# Reading the interface between a minibinder and interleukin-7

Our target was interleukin-7, with this sequence: MARVQYAVLLLTIAIALLESYGKAKEIKCISQPPCFDLLIVERMTQRLSKDVLGADNDNILLKSKTFGKIRHKKYLHSCVLQKIIEFFEKVLSSDQYIQNNHLDLLSTLDRVRNCTHKVKRCDRLYQEANQQVEFEIAEAEMSAQEVAVFQLQKLNHANQNLNDTTIRATAMDELKALHHYIPGSAFRKTNS

Our starting binder was a minibinder of 64 residues: MEPKVYKFKYDDEIITVTEYPDGNIVIASTAEDDEEDADVYTVDENGKLYSEYANDPVEDAIEI

Predicted complex (target, then binder):
Amino acid sequence: MARVQYAVLLLTIAIALLESYGKAKEIKCISQPPCFDLLIVERMTQRLSKDVLGADNDNILLKSKTFGKIRHKKYLHSCVLQKIIEFFEKVLSSDQYIQNNHLDLLSTLDRVRNCTHKVKRCDRLYQEANQQVEFEIAEAEMSAQEVAVFQLQKLNHANQNLNDTTIRATAMDELKALHHYIPGSAFRKTNS
Amino acid sequence: MEPKVYKFKYDDEIITVTEYPDGNIVIASTAEDDEEDADVYTVDENGKLYSEYANDPVEDAIEI
């Protein structure tokens, strides 16, 4: 009796695992201390925004609703986030006043970039953004892939036009909300 | 006890979360991600798909 119930249980588990094998992973959550504190990021970017004037112009970062399409997709979000952080590091480091007065923010952004998940295949996504023609699809109709490409295109355009004071002012304004684009945790949840 | 199986439609993915009595969780997705890039999902106390990466519920996911 016990052998038959055990065999049925093992067969049931094996079938469930086979049905789940389409890129499935058996993952136990592992508790780890946080690599960075998102509150510190928020505090430092808001301190900068009180010191340096920005301007609410056309957006470089997609609105929260549109960006939300990639927020829960680690591959897309991680690749896009790397470029978001790199862009703001470039904007801040090109400004002598920022280097002299807000160097701690630059250090904090470097820490966030180093703490985020590194995806080996981001280059394909980046190359698609460099080669993609302009989207004619409404943002509400974009797939997560298209949202990622669209966000990268906006970053590429801003990067190529950093000598434009309107672009820099927009970037300074959007820094105050940067923490909304960063994941709440860089860690897998413990199950112990 | 029997494993608990949840299925969700999220964007272009179908995500299956299987919770075993011993605490193991098996996640399957139709997404074609490498193991290290794959998302980790759980199901929260309200029955919602939860993203471990974002550390919040996936409000757009629909249980099927």

The site was rich in basic side chains. One stretch of the target ran through Arg71, His72, Lys73, Lys74 and Tyr75, another carried Lys120 and Arg121, and a third offered Pro183 and Gly184. The binder faced them with strands and acidic loops.

Every structure and every effect on binding here was computed, and none was measured. Each mutant was built on the running best, initially the starting design, and compared with it.

## Strand 3, the acidic loop and their neighbours

We began with I27V in strand 3, where binder Ile27 made a backbone hydrogen bond with target Lys25. The modelled interaction was essentially unchanged, and the mutation was not kept. Val27 had no consistent partner on the target, which suggested that the backbone bond had contributed little.

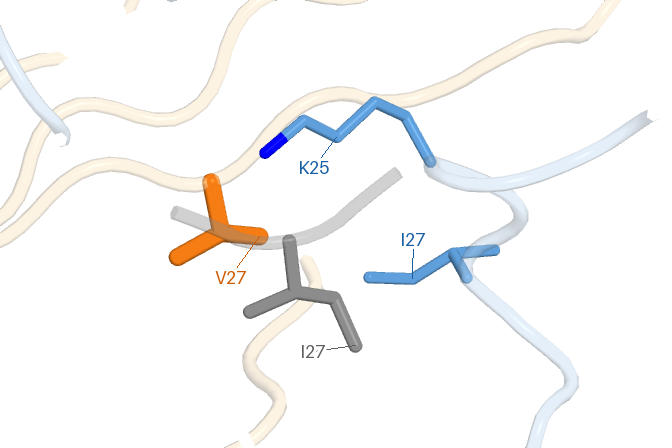
I27V is shown near target Lys25 and Ile27, with the old side chain in gray, the new one in orange and target residues in blue. Only one of the repeated predictions is pictured each time, with dashes for its possible hydrogen bonds; some don't hold up in repeat predictions, and the text doesn't count them.

Next came D37P, in the acidic loop after strand 3. Binder Asp37 hydrogen-bonded to target His117, lay against Val119 and formed a salt bridge with Arg121. The modelled interaction got weaker. The mutant could not be placed reliably on the target, so there were no new contacts to read. Proline removed a charge and a backbone NH while restricting the loop's shape, and any of these could have mattered.

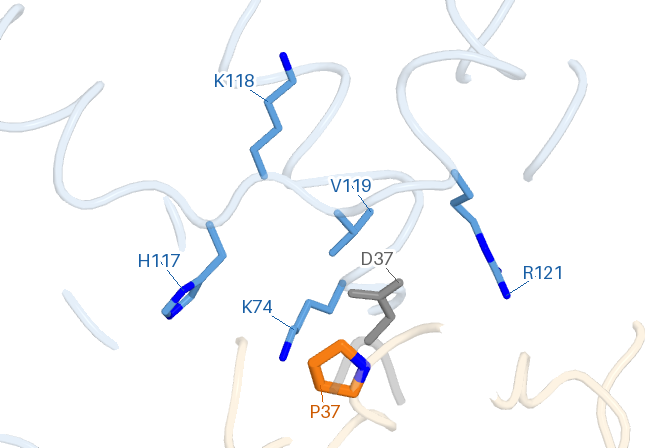
D37P is shown with target Lys74, His117, Val119 and Arg121.

E36W/D37L changed that same aspartate along with binder Glu36, which paired with target Lys120 and used its backbone to bond to Lys74 and His117. The predicted interaction became far weaker, with no trustworthy binding arrangement. Bulky hydrophobic groups were probably poor substitutes for carboxylates beside this basic patch, although neither mutation was tested alone.

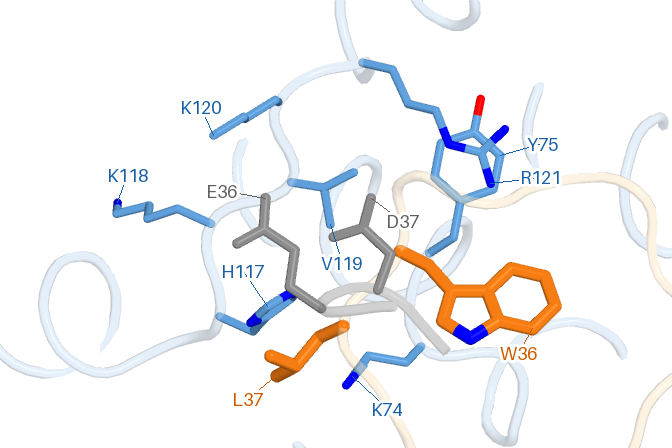
E36W/D37L is overlaid on the earlier design's pose, with target Lys74, His117, Lys120 and Arg121.

E13K/Y41R took us to strands 2 and 4. Binder Glu13 formed a salt bridge with target Lys73, and binder Tyr41 hydrogen-bonded to the backbone of target His72. Here the modelled interaction weakened sharply, and the binder's position was uncertain. Both mutations brought positive charge toward a basic stretch, so repulsion was a plausible cause, from either or both.

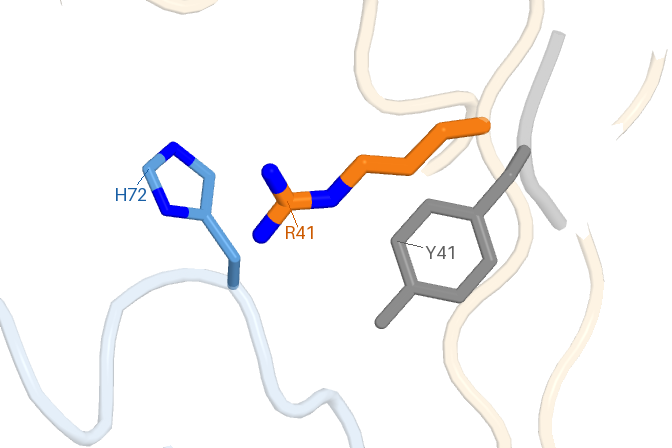
Y41R is overlaid on the earlier design's pose beside target His72.

Back in strand 3, A28Y enlarged a binder alanine that only grazed target Ser20 and Ala24. Predicted binding stayed about level. Tyr28 merely brushed target Gly22, so the ring had apparently found nowhere to bury itself.

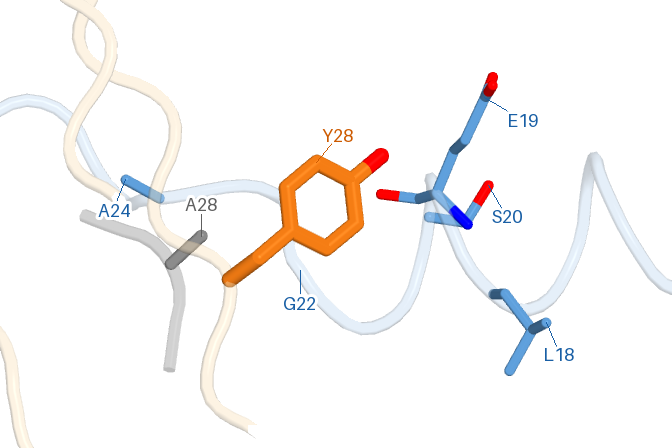
A28Y is shown with target Ser20, Gly22 and Ala24.

E35L/D39S returned us to the acidic loop. The backbone of binder Glu35 bonded to target Lys25, while binder Asp39 rested against target Lys73 and Lys74 and bonded to the latter's backbone. The modelled interaction held steady, leaving the starting design as the running best.

Leu35 now lay along target Lys23, Ala24 and Lys25, and Ser39 bonded to the backbones of target His72 and Lys74. Among other changes, binder Glu13 gained a hydrogen bond to target Tyr75, and binder Asp37 lost its salt bridge to target Arg121. Gains and losses may have cancelled; evidently not every acid in this loop was needed.

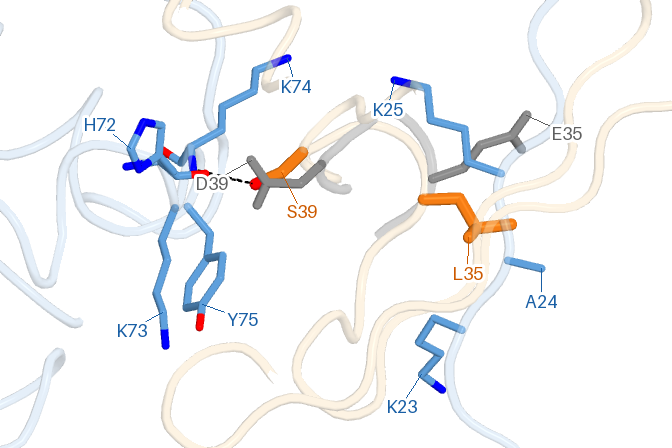
E35L/D39S is shown with target Lys23 to Lys25 and His72 to Tyr75.

## Around target His72 and Lys73

D12W/V58N altered two separate loops. Binder Asp12 made a salt bridge with target Lys73, and binder Val58 leaned on target His72. The result was a weaker modelled interaction, without a dependable structure of the complex. Losing a charge pair could have explained it, as could making a nonpolar contact polar.

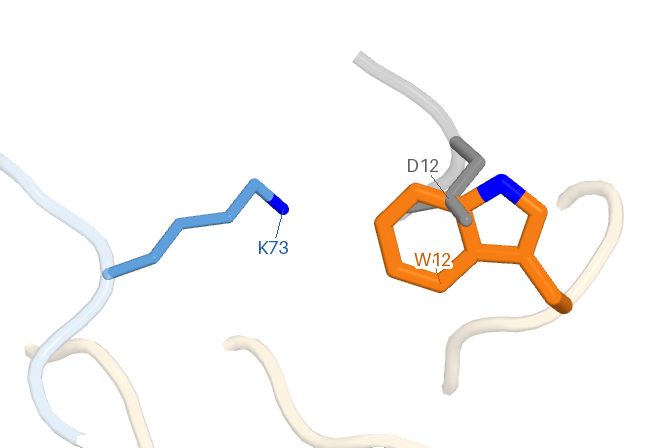
D12W is overlaid on the earlier design's pose beside target Lys73.

Y10F removed a hydroxyl in strand 1, where the ring of binder Tyr10 sat against target His72 and Lys73. The modelled interaction got stronger, and this mutant became the running best. Phe10 kept the same partners. Next door, binder Asp11 gained packing and a hydrogen bond to the backbone of target Ala144, while binder Asp37 lost its salt bridge to target Arg121. The ring seemed to be the useful part, and dropping the hydroxyl may have spared the cost of partly burying a polar group.

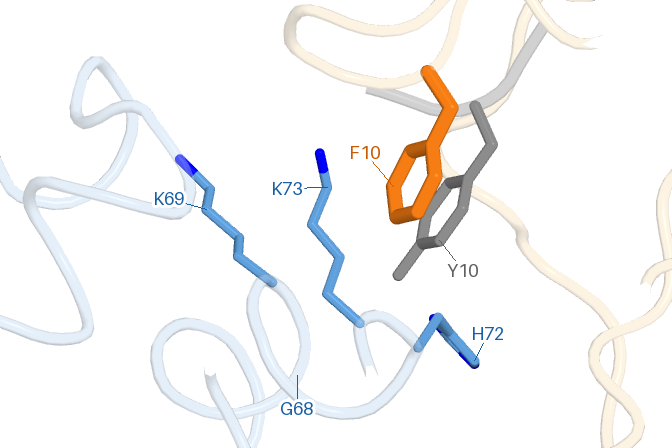
Y10F is shown with target Gly68, Lys69, His72 and Lys73.

With Phe10 carried forward, we came to D11E/N55S. Binder Asp11 touched target Lys73 and Ala144, with a salt bridge to the former and a hydrogen bond to the latter. Binder Asn55, in strand 6, had no regular partner in this design. The predicted interaction lost strength, and the pair was dropped.

The binder shifted. Glu11 kept only its packing against target Ala144, and Ser55 just skimmed target Ser185 and Ala186. The longer acid may have fitted poorly, but its effect could not be separated from that of the serine or the movement.

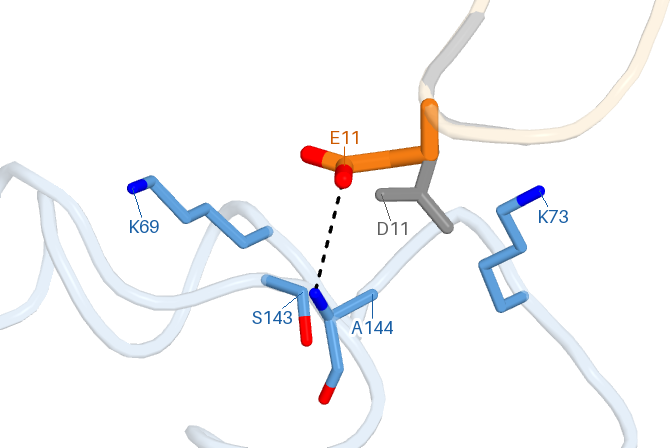
D11E is shown with target Lys69, Lys73, Ser143 and Ala144, with the old binder overlaid on the new pose.

P57D put an acid in strand 6, where binder Pro57 hydrogen-bonded through its backbone to target His72. This made little difference to the modelled interaction, and proline stayed. Asp57 preserved the bond, as one might expect of a main-chain contact. The binder moved, giving up the contacts between its Asp11 and target Ala144 while gaining others, including a salt bridge from its Asp34 to target Lys120.

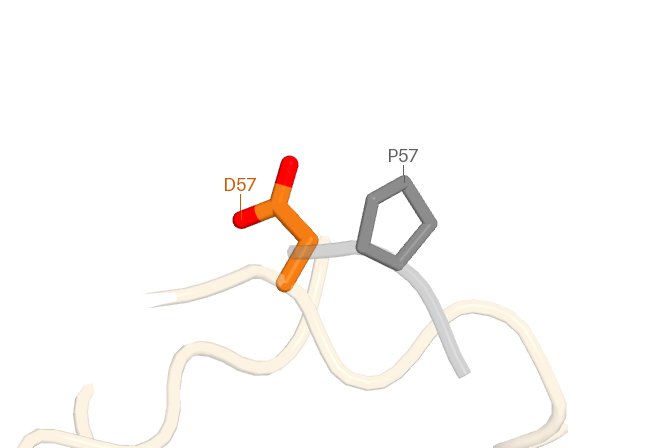
P57D is shown with no target residue near enough to be drawn.

D11F/E35G replaced the binder aspartate that engaged target Lys73 and Ala144, along with binder Glu35, which by now only brushed target Lys23. Predicted binding came out much the same, and neither mutation was kept.

In a shifted pose, binder Phe11 and Phe10 both settled against target Lys69, while Gly35 made no lasting contact. Phe10 left target His72, and binder Tyr53 picked up packing there and on target Lys73. New packing may have offset the lost polar contacts, so aspartate at position 11 did not look indispensable.

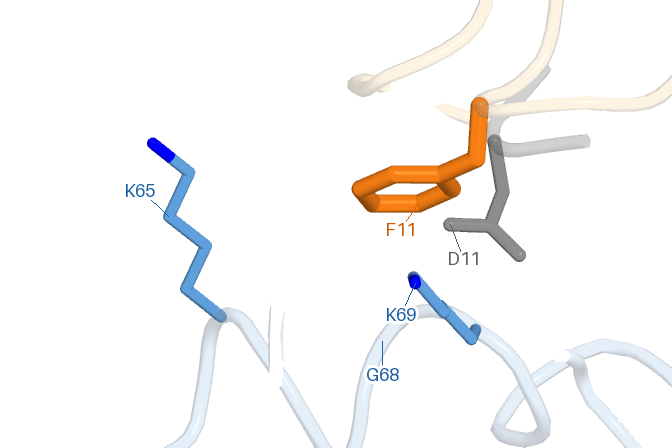
D11F is shown with target Lys65, Gly68 and Lys69, with the old binder overlaid on the new pose.

In T42D/V58S, binder Thr42 in strand 4 had no stable contact with the target, while binder Val58 rested on target His72. The modelled interaction was much weaker, and no reliable pose emerged. Both mutants that made position 58 polar had now lost ground, consistent with a need for a nonpolar group. But each carried another mutation, and aspartate, which is poorly suited to strands, could itself have disturbed the fold.

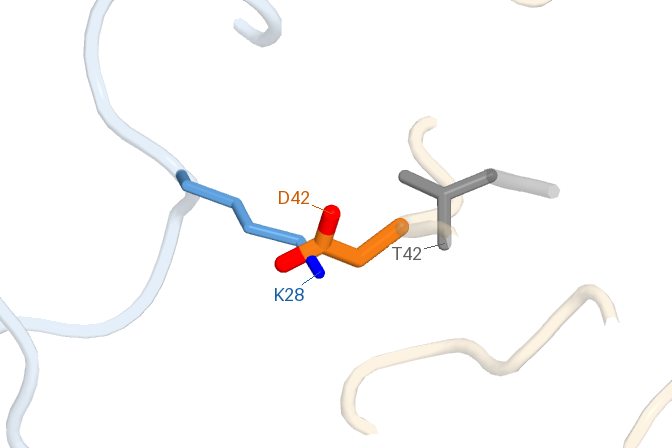
T42D is overlaid on the earlier design's pose near target Lys28.

D60P lay in the loop beyond strand 6, where binder Asp60 made only glancing contact with target Lys69. The predicted interaction weakened greatly, and the binder could not be placed with confidence. So slight a contact did not explain the result. Proline may instead have forced a backbone shape that disturbed the neighbouring segment facing target His72.

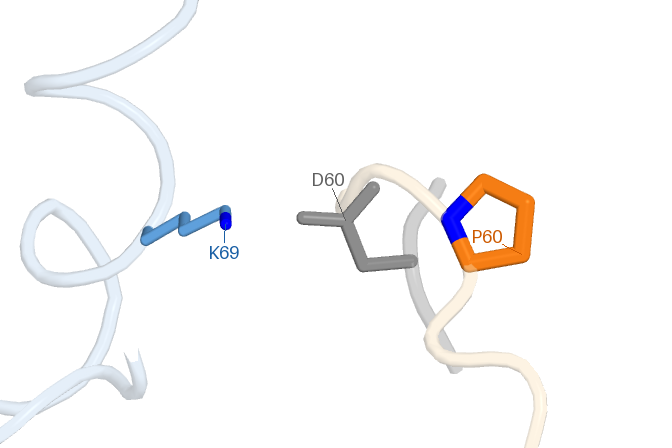
D60P is shown beside target Lys69.

## The target's arginines and the binder's strands 3 and 6

D33R/D56E changed two acids that faced arginines. Binder Asp33, in the acidic loop, paired with target Arg121. Binder Asp56, in strand 6, paired with target Arg71 and hydrogen-bonded to His72. The modelled interaction was about as strong as before, so the running best still carried Y10F alone.

With the binder repositioned, Arg33 lay against target Tyr75 and hydrogen-bonded to it. Glu56 kept the aspartate's interactions and added packing on target His72, although binder Ala54 and Pro57 lost their contacts with that histidine. The charge reversal may have been tolerated because arginine found another partner, or because Glu56 compensated.

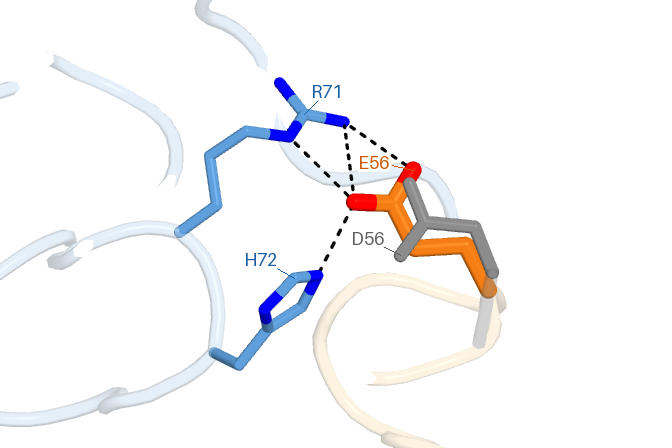
D56E is shown with target Arg71 and His72.

I27S/D33E changed binder Ile27, which had no persistent target contact in the running best, and lengthened binder Asp33, the partner of target Arg121. The modelled interaction became far stronger, and both mutations entered the running best.

Ser27 also lacked a steady partner, but Glu33 lay along target Arg121 and formed salt bridges with both it and Arg124. The pose shifted, separating binder Asp11 from target Ala144 and breaking the backbone bond from binder Glu36 to target Lys74. Glutamate's extra reach was an attractive explanation, but D33E was never tested alone, and Ser27 could have influenced the fold or the pose.

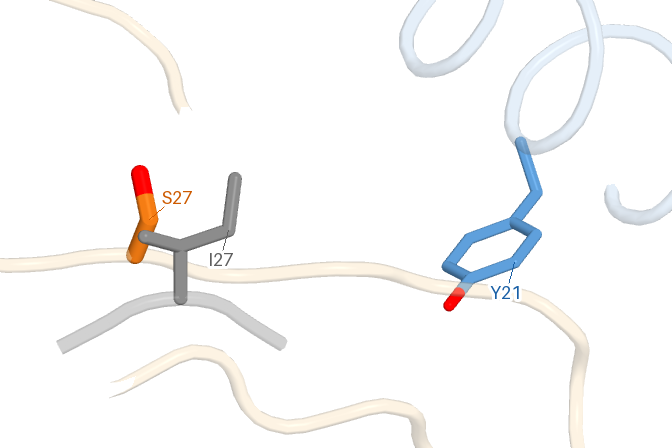
I27S is shown near target Tyr21.

P57K placed a positive charge where the backbone of binder Pro57 bonded to target His72. The predicted interaction was little changed, and the mutation was not kept. Lys57 retained the bond, though the binder moved and its Asp56 lost a hydrogen bond to that histidine. Since both an acid and a base had matched proline, this position probably contributed mainly through its backbone.

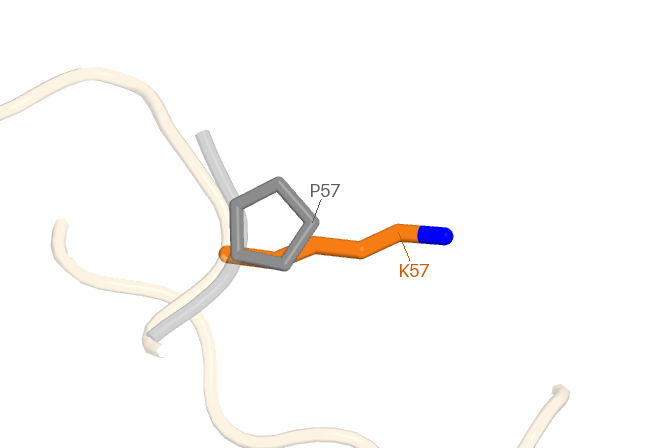
P57K is shown without target residues, as none lay close enough to draw.

## What this target wanted

The best design overall carried Y10F/I27S/D33E, and its modelled interaction was far stronger than that of the start. Its sequence was: MEPKVYKFKFDDEIITVTEYPDGNIVSASTAEEDEEDADVYTVDENGKLYSEYANDPVEDAIEI

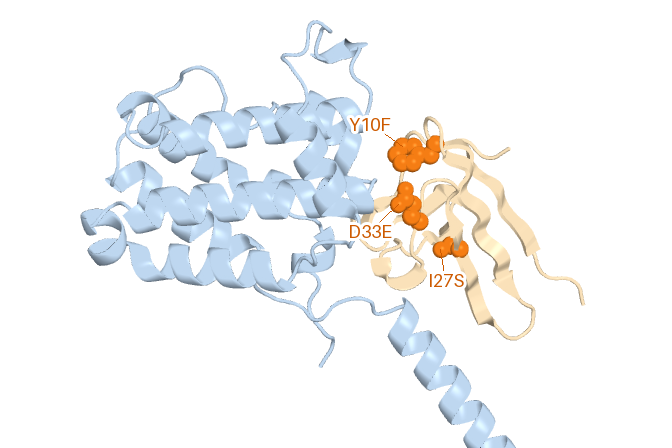
The whole final complex is shown with the target in pale blue, the binder in pale orange and the side chains changed by Y10F/I27S/D33E as orange spheres.

In this confidently predicted interface, the favored arrangement set binder acids against the target's basic residues. Glu33 reached target Arg121 and Arg124, Glu36 met Lys120, Asp11 and Glu13 met Lys73, and Asp56 met Arg71. Binder Asp37 bonded to the backbone of target Lys120.

The predictions also favored aromatic and nonpolar packing among those charges. At binder position 10, against target His72 and Lys73, they preferred phenylalanine to tyrosine, the only gain traced to a single mutation. Binder Ala54 and Val58 also lay against that histidine. Binder Tyr53 nestled among target Lys74, His77, Ser78 and Pro183, although neither it nor Ala54 was varied.

Binder positions 27, 28, 35, 39 and 57 accepted the substitutions tried. What the predictions argued against was proline at 37 or 60 and, on the less certain evidence of paired mutations, hydrophobic groups at 36 and 37, positive charges at 13 and 41, and polar replacements for Val58. Overall, they favored a binder that kept nonpolar side chains against target His72 and offered acids long enough to reach the surrounding lysines and arginines.